The target is a YHS domain-containing protein from Oceanispirochaeta.

Target sequence: MKQKILKLRRILLMAILGTAISAALTAGEINTDRNNTAIKGYDPVSYFLESDARKGSSKYSLEWKGATWYFSTDENRSLFASNPEKYAPRFGGYCANGLSDRHKIGGNPQIWLIQEGELFFFFSRRGRSAWIDDSSKKLAAESYWKLVQFQ

Starting binder sequence: QQQQQQQLEKDIEDLQQIIDDLEADLQYFQQNPQGQADQNLILDFKEVIEDYRELKQKVQQQKQQQ

The predicted pose of the binder on its target:
């Protein structure tokens, strides 16, 4: 009886740890934190309208692609709701340059670029510069994204 | 004032934890890098770690000036 209880607690602990590891490795299509907040709560519309990385508020939020998105104004939330694909960062907010190098690592919402009407995030300023300097990276990132976007 | 000082102390601790985690990742990739992609990632980690160290230093200076 005690040995089964101890084994169950070990299995539960390993399942909890495995769930956390699995969630990190299969963060899915959207880069979220532990609270399931997309892109660290930054407002994806602000990059397009204001050329600025602005933190959103939980007061203005919506659910999209399994994540909670925050906005700095209700107007920005409404714009996103009407056309989320227009404003959402490419690659779920993961580092675009990292994907071109076959690394699925988080993007920093403060290291961003709008290129041909599309929003991209990067892990580092170095990675953003490398992306700008090599137009072939976009096709490489798109190819790798198809393999890993739900992982 | 006291609450702001406690928040700055927490911010410093949080930044140090981020730096420690990034340094562990850097060490992992430095032990056996696989090709140019891993070498590029190593350089990216070094940049990001330095950025967080600079931010931590600025927060420490702000705490001392209060």
């Amino acid at each position: 009886m005690k040995q089964k209880i101890l084994k169950l607690r070990r299995i539960l602990l390993m399942a909890i740890l495995g769930t956390a590891i699995s969630a990190a490795l299969t963060a899915g299509e959207i880069n979220t934190d532990r609270n399931n907040t997309a892109i660290k709560g930054y407002d994806p519309v602000s990059y397009f309208l204001e050329s600025d990385a602005r933190k959103g508020s939980s007061k203005y939020s919506l659910e999209w692609k399994g994540a909670t998105w925050y906005f700095s104004t209700d107007e920005n939330r409404s714009l996103f709701a009407s056309n989320p694909e227009k404003y959402a960062p490419r690659f779920g907010g993961y580092c675009a340059n990292g994907l071109s190098d076959r690394h699925k690592i988080g993007g920093n919402p403060q290291i961003w670029l709008i290129q041909e009407g599309e929003l991209f995030f990067f892990f580092s300023r170095r990675g953003r510069s490398a992306w700008i300097d090599d137009s072939s990276k976009k096709l490489a990132a798109e190819s790798y994204w198809k393999l890993v976007q739900f992982q | 004032q006291q609450q702001q000082q406690q928040q700055l102390e927490k911010d410093i601790e949080d930044l140090q934890q981020i730096i420690d985690d990034l340094e562990a990742d850097l060490q992992y990739f430095q032990q056996n890098p696989q090709g140019q992609a891993d070498q590029n990632l190593i350089l990216d980690f070094k940049e990001v770690i330095e950025d967080y160290r600079e931010l931590k230093q600025k927060v420490q200076q702000q705490k001392q000036q209060q």

All structures and binding changes here come from a computational model, and none has been measured.

## Step 1

Could you say whether I18E, F29Y and N40L together favour binding? Yes, the prediction is favourable, and they carry forward. The pose shifts: binder Tyr29 gains contact with target His103, and binder Leu41 with target Phe123. In the second helix, Leu40 trades hydrogen bonds to target Asp101 and Arg126 for packing against that arginine. Binder Glu18 makes no steady contact. Added packing may explain the gain.

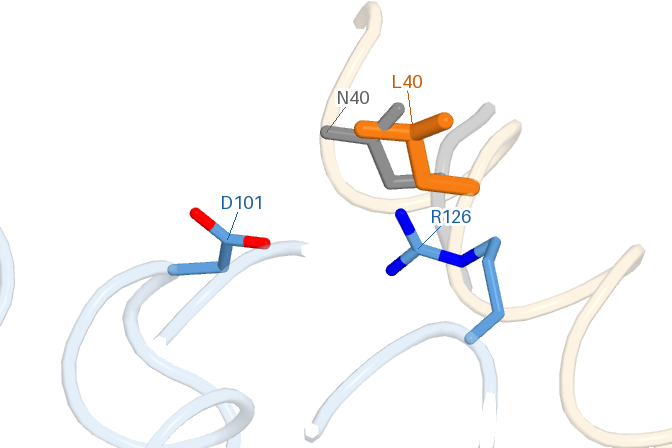
N40L near target Asp101 and Arg126, with the old side chain gray, the new one orange and target residues blue. Throughout, dashed lines are the polar contacts of just the one model drawn; only those that persist from model to model count as bonds in the text.

## Step 2

Does a variant with D21W, L22Y, L40K and Y52N bind about as well as the best design so far? No, it is predicted to bind far worse, with no reliable pose. Binder Leu22 and Leu40 previously rest on target Phe123 and Arg126. Tyrosine may crowd the former, and lysine may repel the latter.

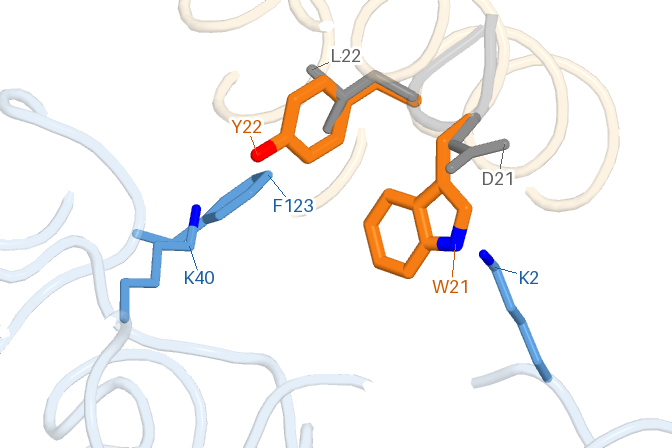
L22Y and D21W overlaid on the earlier pose, with target Lys2, Lys40 and Phe123.

## Step 3

Are L40N and V48A likely to gain or lose affinity? A large loss is predicted, and the binder's placement becomes uncertain. Asn40 merely restores the binder's starting residue, so suspicion falls on Ala48, which may be too small to cover target Phe123 as valine does.

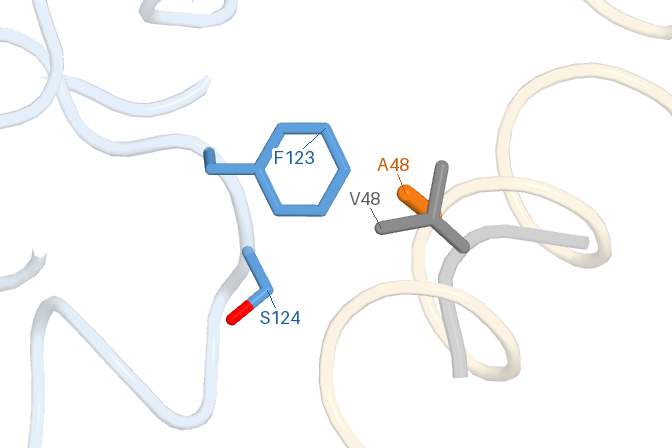
V48A beside target Phe123 and Ser124.

## Step 4

How do Q17Y and F45L rate for affinity? Positive, by prediction, and both are kept. On the binder's first helix, Tyr17 lies against target Arg34, where glutamine had no steady contact, while Leu45 still meets target Phe123. As the pose shifts, binder Asp14 and Asp25 form salt bridges with target Arg34 and Lys4. An aromatic ring suits arginine's flat end, which may help anchor this helix.

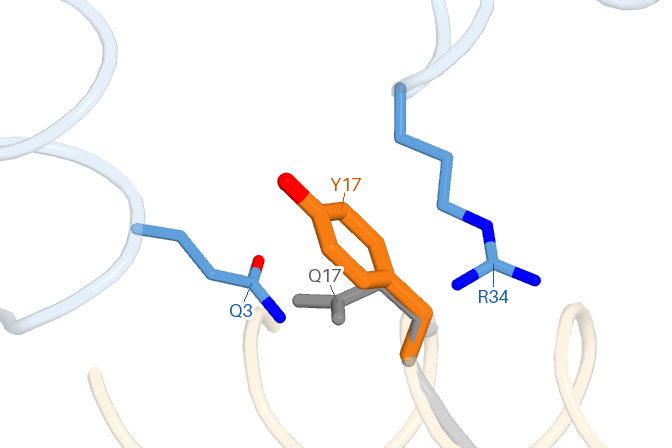
Q17Y with target Gln3 and Arg34, the old binder overlaid on the new pose.

## Step 5

What do E13I, Y17P, Y29L and L45I do to affinity? They lower it sharply in the model, leaving no dependable pose. Binder Glu13 and Tyr17 had held target Arg34, while Tyr29 and Leu45 had met target His103 and Phe123. Isoleucine cannot form Glu13's salt bridge, and proline may disrupt the helix.

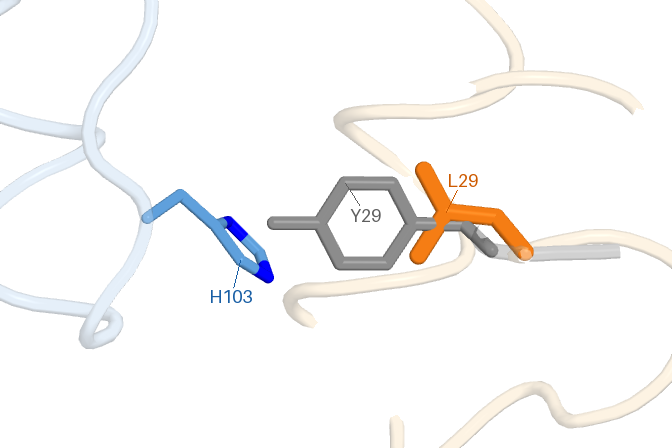
Y29L overlaid on the earlier pose, beside target His103.

## Step 6

Would you call E9Q, D25K, Q36K and Y52K favourable? Yes, predicted binding improves, and this becomes the best design so far. Binder Lys25 gives up aspartate's salt bridge to target Lys4 and rests on target Ile105, plausibly through its long carbon chain. Binder Gln9 and Lys36 make no steady contacts, and Lys52 sits near the like-charged target Lys40. These contacts do not readily explain the gain.

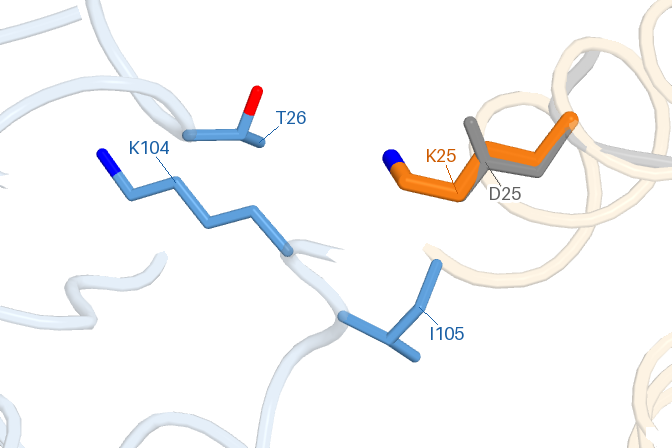
D25K with target Thr26, Lys104 and Ile105, the old binder overlaid on the new pose.

## Step 7

Is it true that K25P, Y29R, L40R and D44Y leave binding about equal? False: predicted binding is far weaker, without a trustworthy pose. Binder Asp44 had a hydrogen bond to target Ser124 and a salt bridge to target Arg126. Tyrosine lacks its charge, binder Arg40 may repel that same arginine, and Pro25 may bend the first helix.

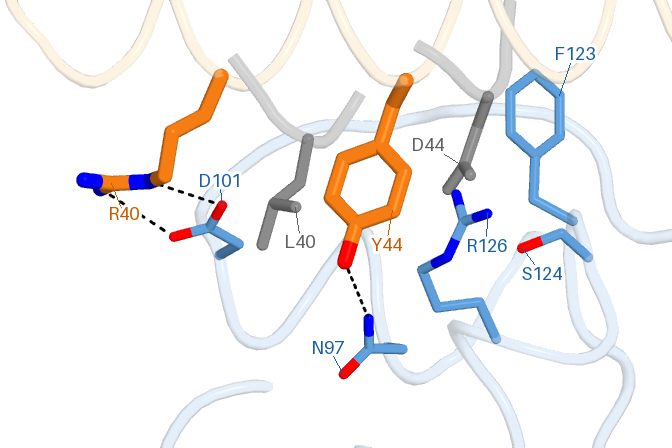
D44Y and L40R with target Asp101, Phe123, Ser124 and Arg126.

## Step 8

Should E13Q, Y17W, D21H and D44L gain or lose affinity? The model expects a heavy loss and cannot place the binder reliably. Removing binder Glu13 and Asp44 takes acidic partners from target Arg34 and Arg126, perhaps loosening both helices.

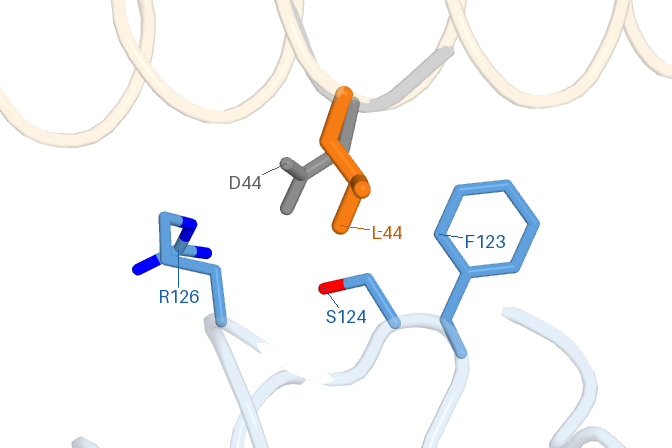
D44L overlaid on the earlier pose, with target Phe123, Ser124 and Arg126.

## Step 9

Are L40M, L41A, V48L and K52L positive, negative or null for affinity? Strongly negative, by prediction, with no settled pose. Binder Leu41 had touched target His103, Ile105 and Phe123, a span alanine probably cannot cover. Binder Leu48 may also fit target Phe123 less well than valine.

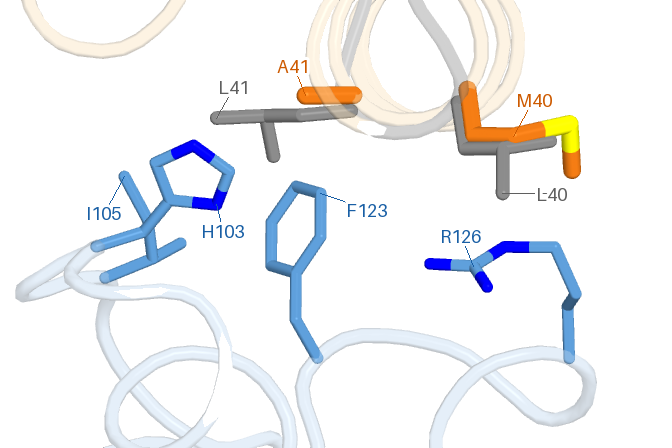
L41A and L40M overlaid on the earlier pose, with target His103, Ile105, Phe123 and Arg126.

## Step 10

What happens to affinity with K25R and D38Y? It drops steeply in the prediction. Binder Arg25 keeps contact with target Ile105 and adds a hydrogen bond to the backbone of target Lys104. But binder Tyr38 only grazes target His103, losing aspartate's hydrogen bond, and neighbouring Ala37, Leu40 and Leu41 each lose packing. This apparently outweighs the gains, including new contacts with target Arg126.

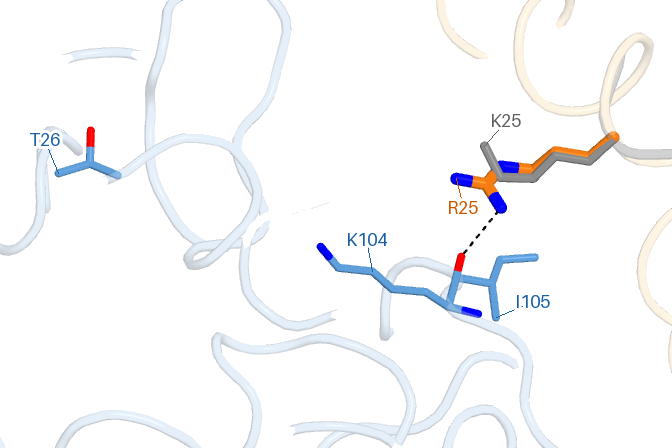
K25R beside target Thr26, Lys104 and Ile105.

## Step 11

Could you say whether D14S, Y17V, L45R and K52E help binding? No, they are predicted to be very unfavourable, and no convincing pose emerges. The binder loses the Asp14 charge and Tyr17 ring that held target Arg34. Its Arg45 also brings charge to a hydrophobic contact with target Phe123, probably a poor match.

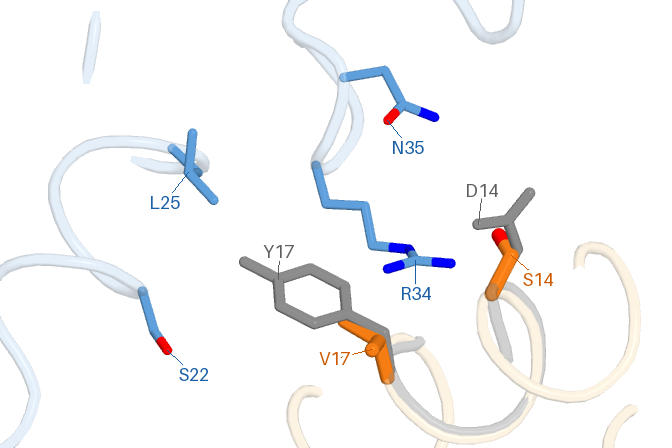
D14S and Y17V overlaid on the earlier pose, near target Arg34 and Asn35.

## Step 12

Do Y29T, D38L, D44F and V48T leave binding about the same? No, computed binding is much worse, and the pose is unresolved. Both binder partners of target His103 at positions 29 and 38 are replaced. Hydrophobic residues cannot reproduce the hydrogen bonds of binder Asp38 and Asp44, and Thr48 adds polarity by target Phe123; any of these could contribute.

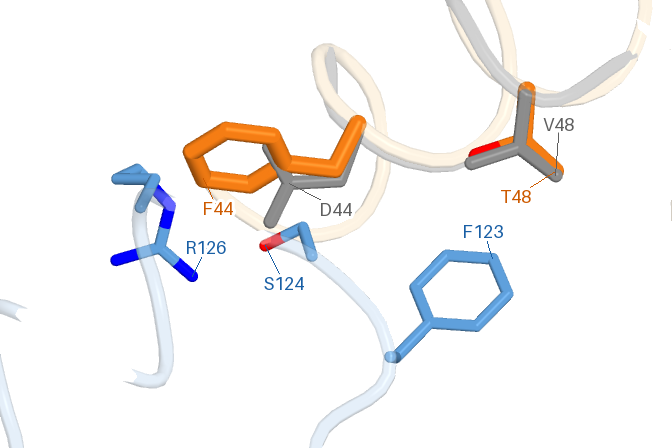
D44F and V48T overlaid on the earlier pose, with target Phe123, Ser124 and Arg126.

## Step 13

Is affinity likely to rise or fall with K10E and Y17Q? It is predicted to fall. Neither new residue contacts the target steadily, though binder Lys10 had only brushed it. The pose shifts, breaking salt bridges from binder Glu13 and Asp14 to target Arg34, and from binder Glu18 to target Lys40, while binder Glu47 engages target Arg125. Binder Tyr17 may therefore steady its acidic neighbours.

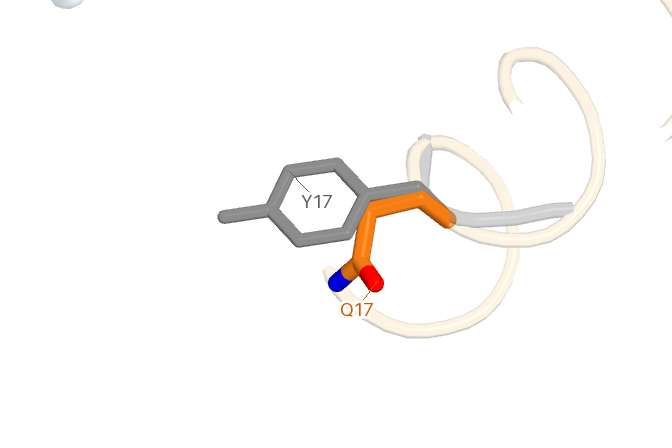
Y17Q, the old binder overlaid on the new pose, with no target residue close enough to draw.

## Step 14

How would you rate E13Q and V48M for affinity? Strongly negative, the model suggests. Binder Gln13 barely reaches target Arg34, losing the salt bridge. Binder Met48 still meets target Phe123, but binder Asp44 stops packing against target Arg126. The longer methionine may disturb the local fit.

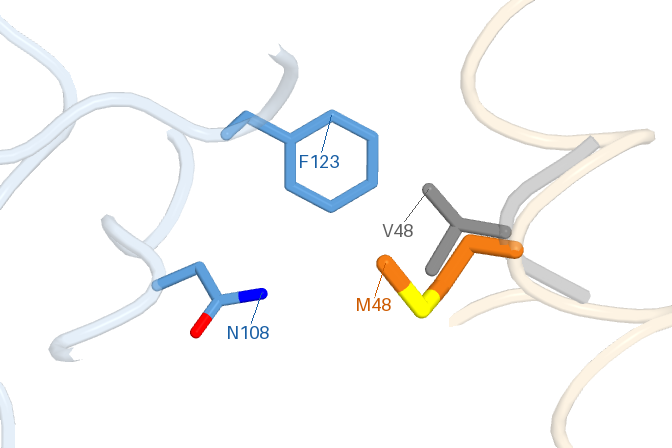
V48M beside target Asn108 and Phe123.

## Step 15

What do E13R and L22P do to affinity? They greatly lower it, by prediction. Binder Glu13 and Asp14 no longer pair with target Arg34, and binder positions 22 and 41 both lose target Phe123. Charge repulsion and a proline-distorted helix are plausible causes.

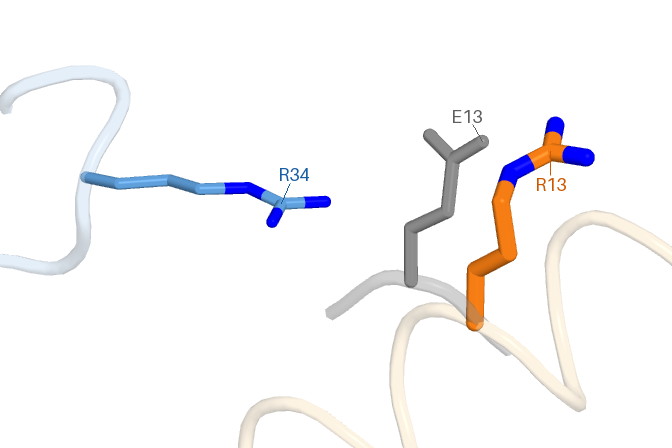
E13R near target Arg34.

## Step 16

Would you say E13N and Y17D are favourable? No, predicted binding weakens. Both binder positions lose target Arg34, and the shifted pose also breaks the salt bridges of binder Asp14 and Glu18, though Glu47 gains contacts. Despite complementing arginine's charge, aspartate apparently cannot replace tyrosine in this pairing.

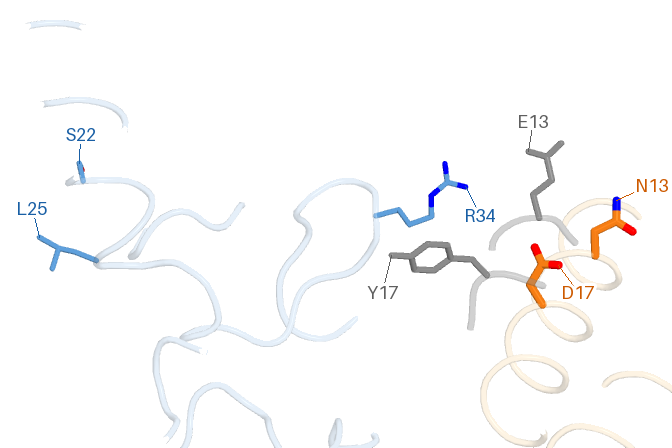
Y17D and E13N with target Ser22, Leu25 and Arg34.

## Step 17

Does binding stay about equal with Y17Q, K25L, Q34K and A37K? No, it is predicted to be far worse. Binder positions 17 and 25 lose target Arg34 and Ile105, and the same salt bridges break as in step 13. Binder Lys37 touches target Asp101, as alanine did, without forming a salt bridge, while Lys34 in the binder's loop makes no steady contact. Weaker anchoring of the first helix may be responsible.

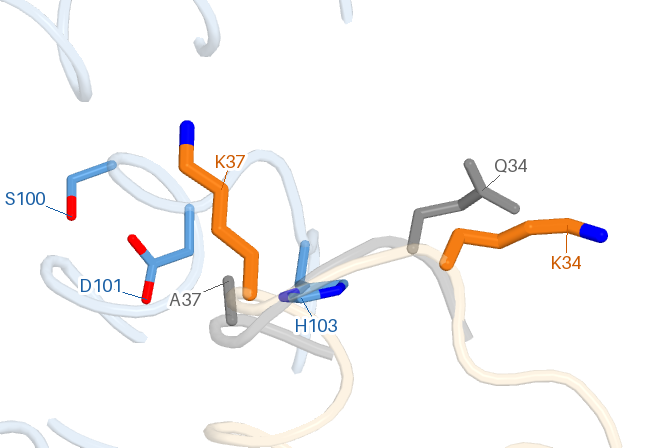
A37K and Q34K with target Ser100, Asp101 and His103.

## Step 18

Are E13K, Y17K, D38E and L41D likely to gain or lose affinity? A large loss is expected, with no credible pose. The binder's two new lysines may repel target Arg34, while its Asp41 puts charge where leucine met target Ile105 and Phe123. Even binder Glu38 could misalign the hydrogen bond to target His103.

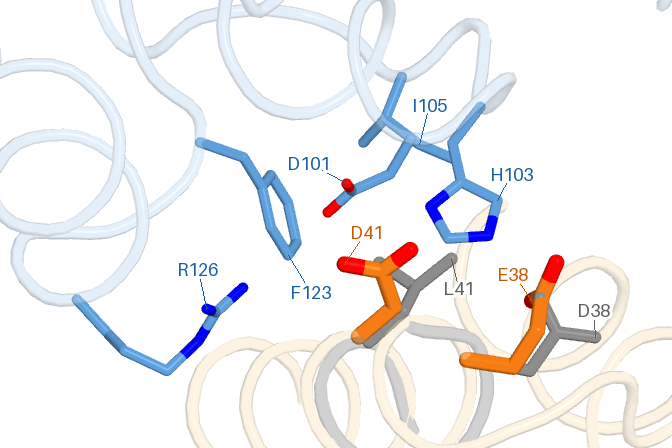
L41D and D38E overlaid on the earlier pose, with target His103, Ile105 and Phe123.

## What does this target want?

The best design overall comes from step 6 and keeps the changes of steps 1, 4 and 6. It has a confidently modelled interface and is predicted to bind far better than the start.

Final binder sequence: QQQQQQQLQKDIEDLQYEIDDLEAKLQYYQQNPQGKADQLLILDLKEVIEDKRELKQKVQQQKQQQ

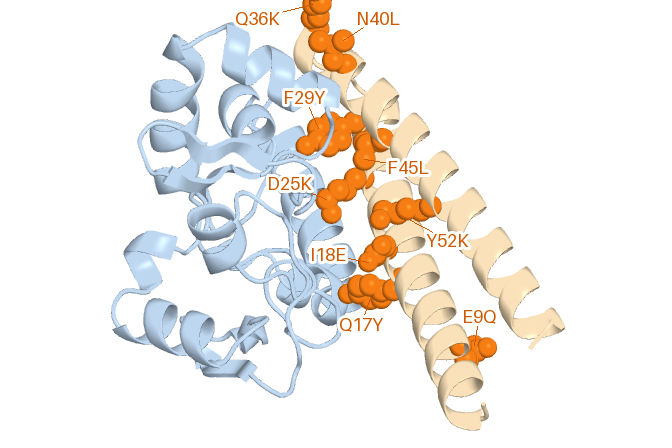
The final complex, with the target pale blue, the binder pale orange and changed side chains as orange spheres.

Because changes always come in groups, individual preferences remain inferences. The predictions favour hydrophobic binder residues around target Phe123: Leu22, Leu41, Leu45 and compact Val48. Nearby, binder Lys25 lies on target Ile105, and Tyr29 and Asp38 give target His103 a ring and a hydrogen bond.

They also favour acids beside packing residues at the target's arginines: binder Glu13, Asp14 and Tyr17 for Arg34, and binder Asp44 and Leu40 for Arg126. Binder Asp44 also hydrogen-bonds to target Ser124, and binder Glu18 pairs with target Lys40.

The predictions argue against prolines in the binder's first helix, positive charges facing those arginines, charges in the hydrophobic patch, and replacing binder Tyr17, Asp38, Asp44 or Val48.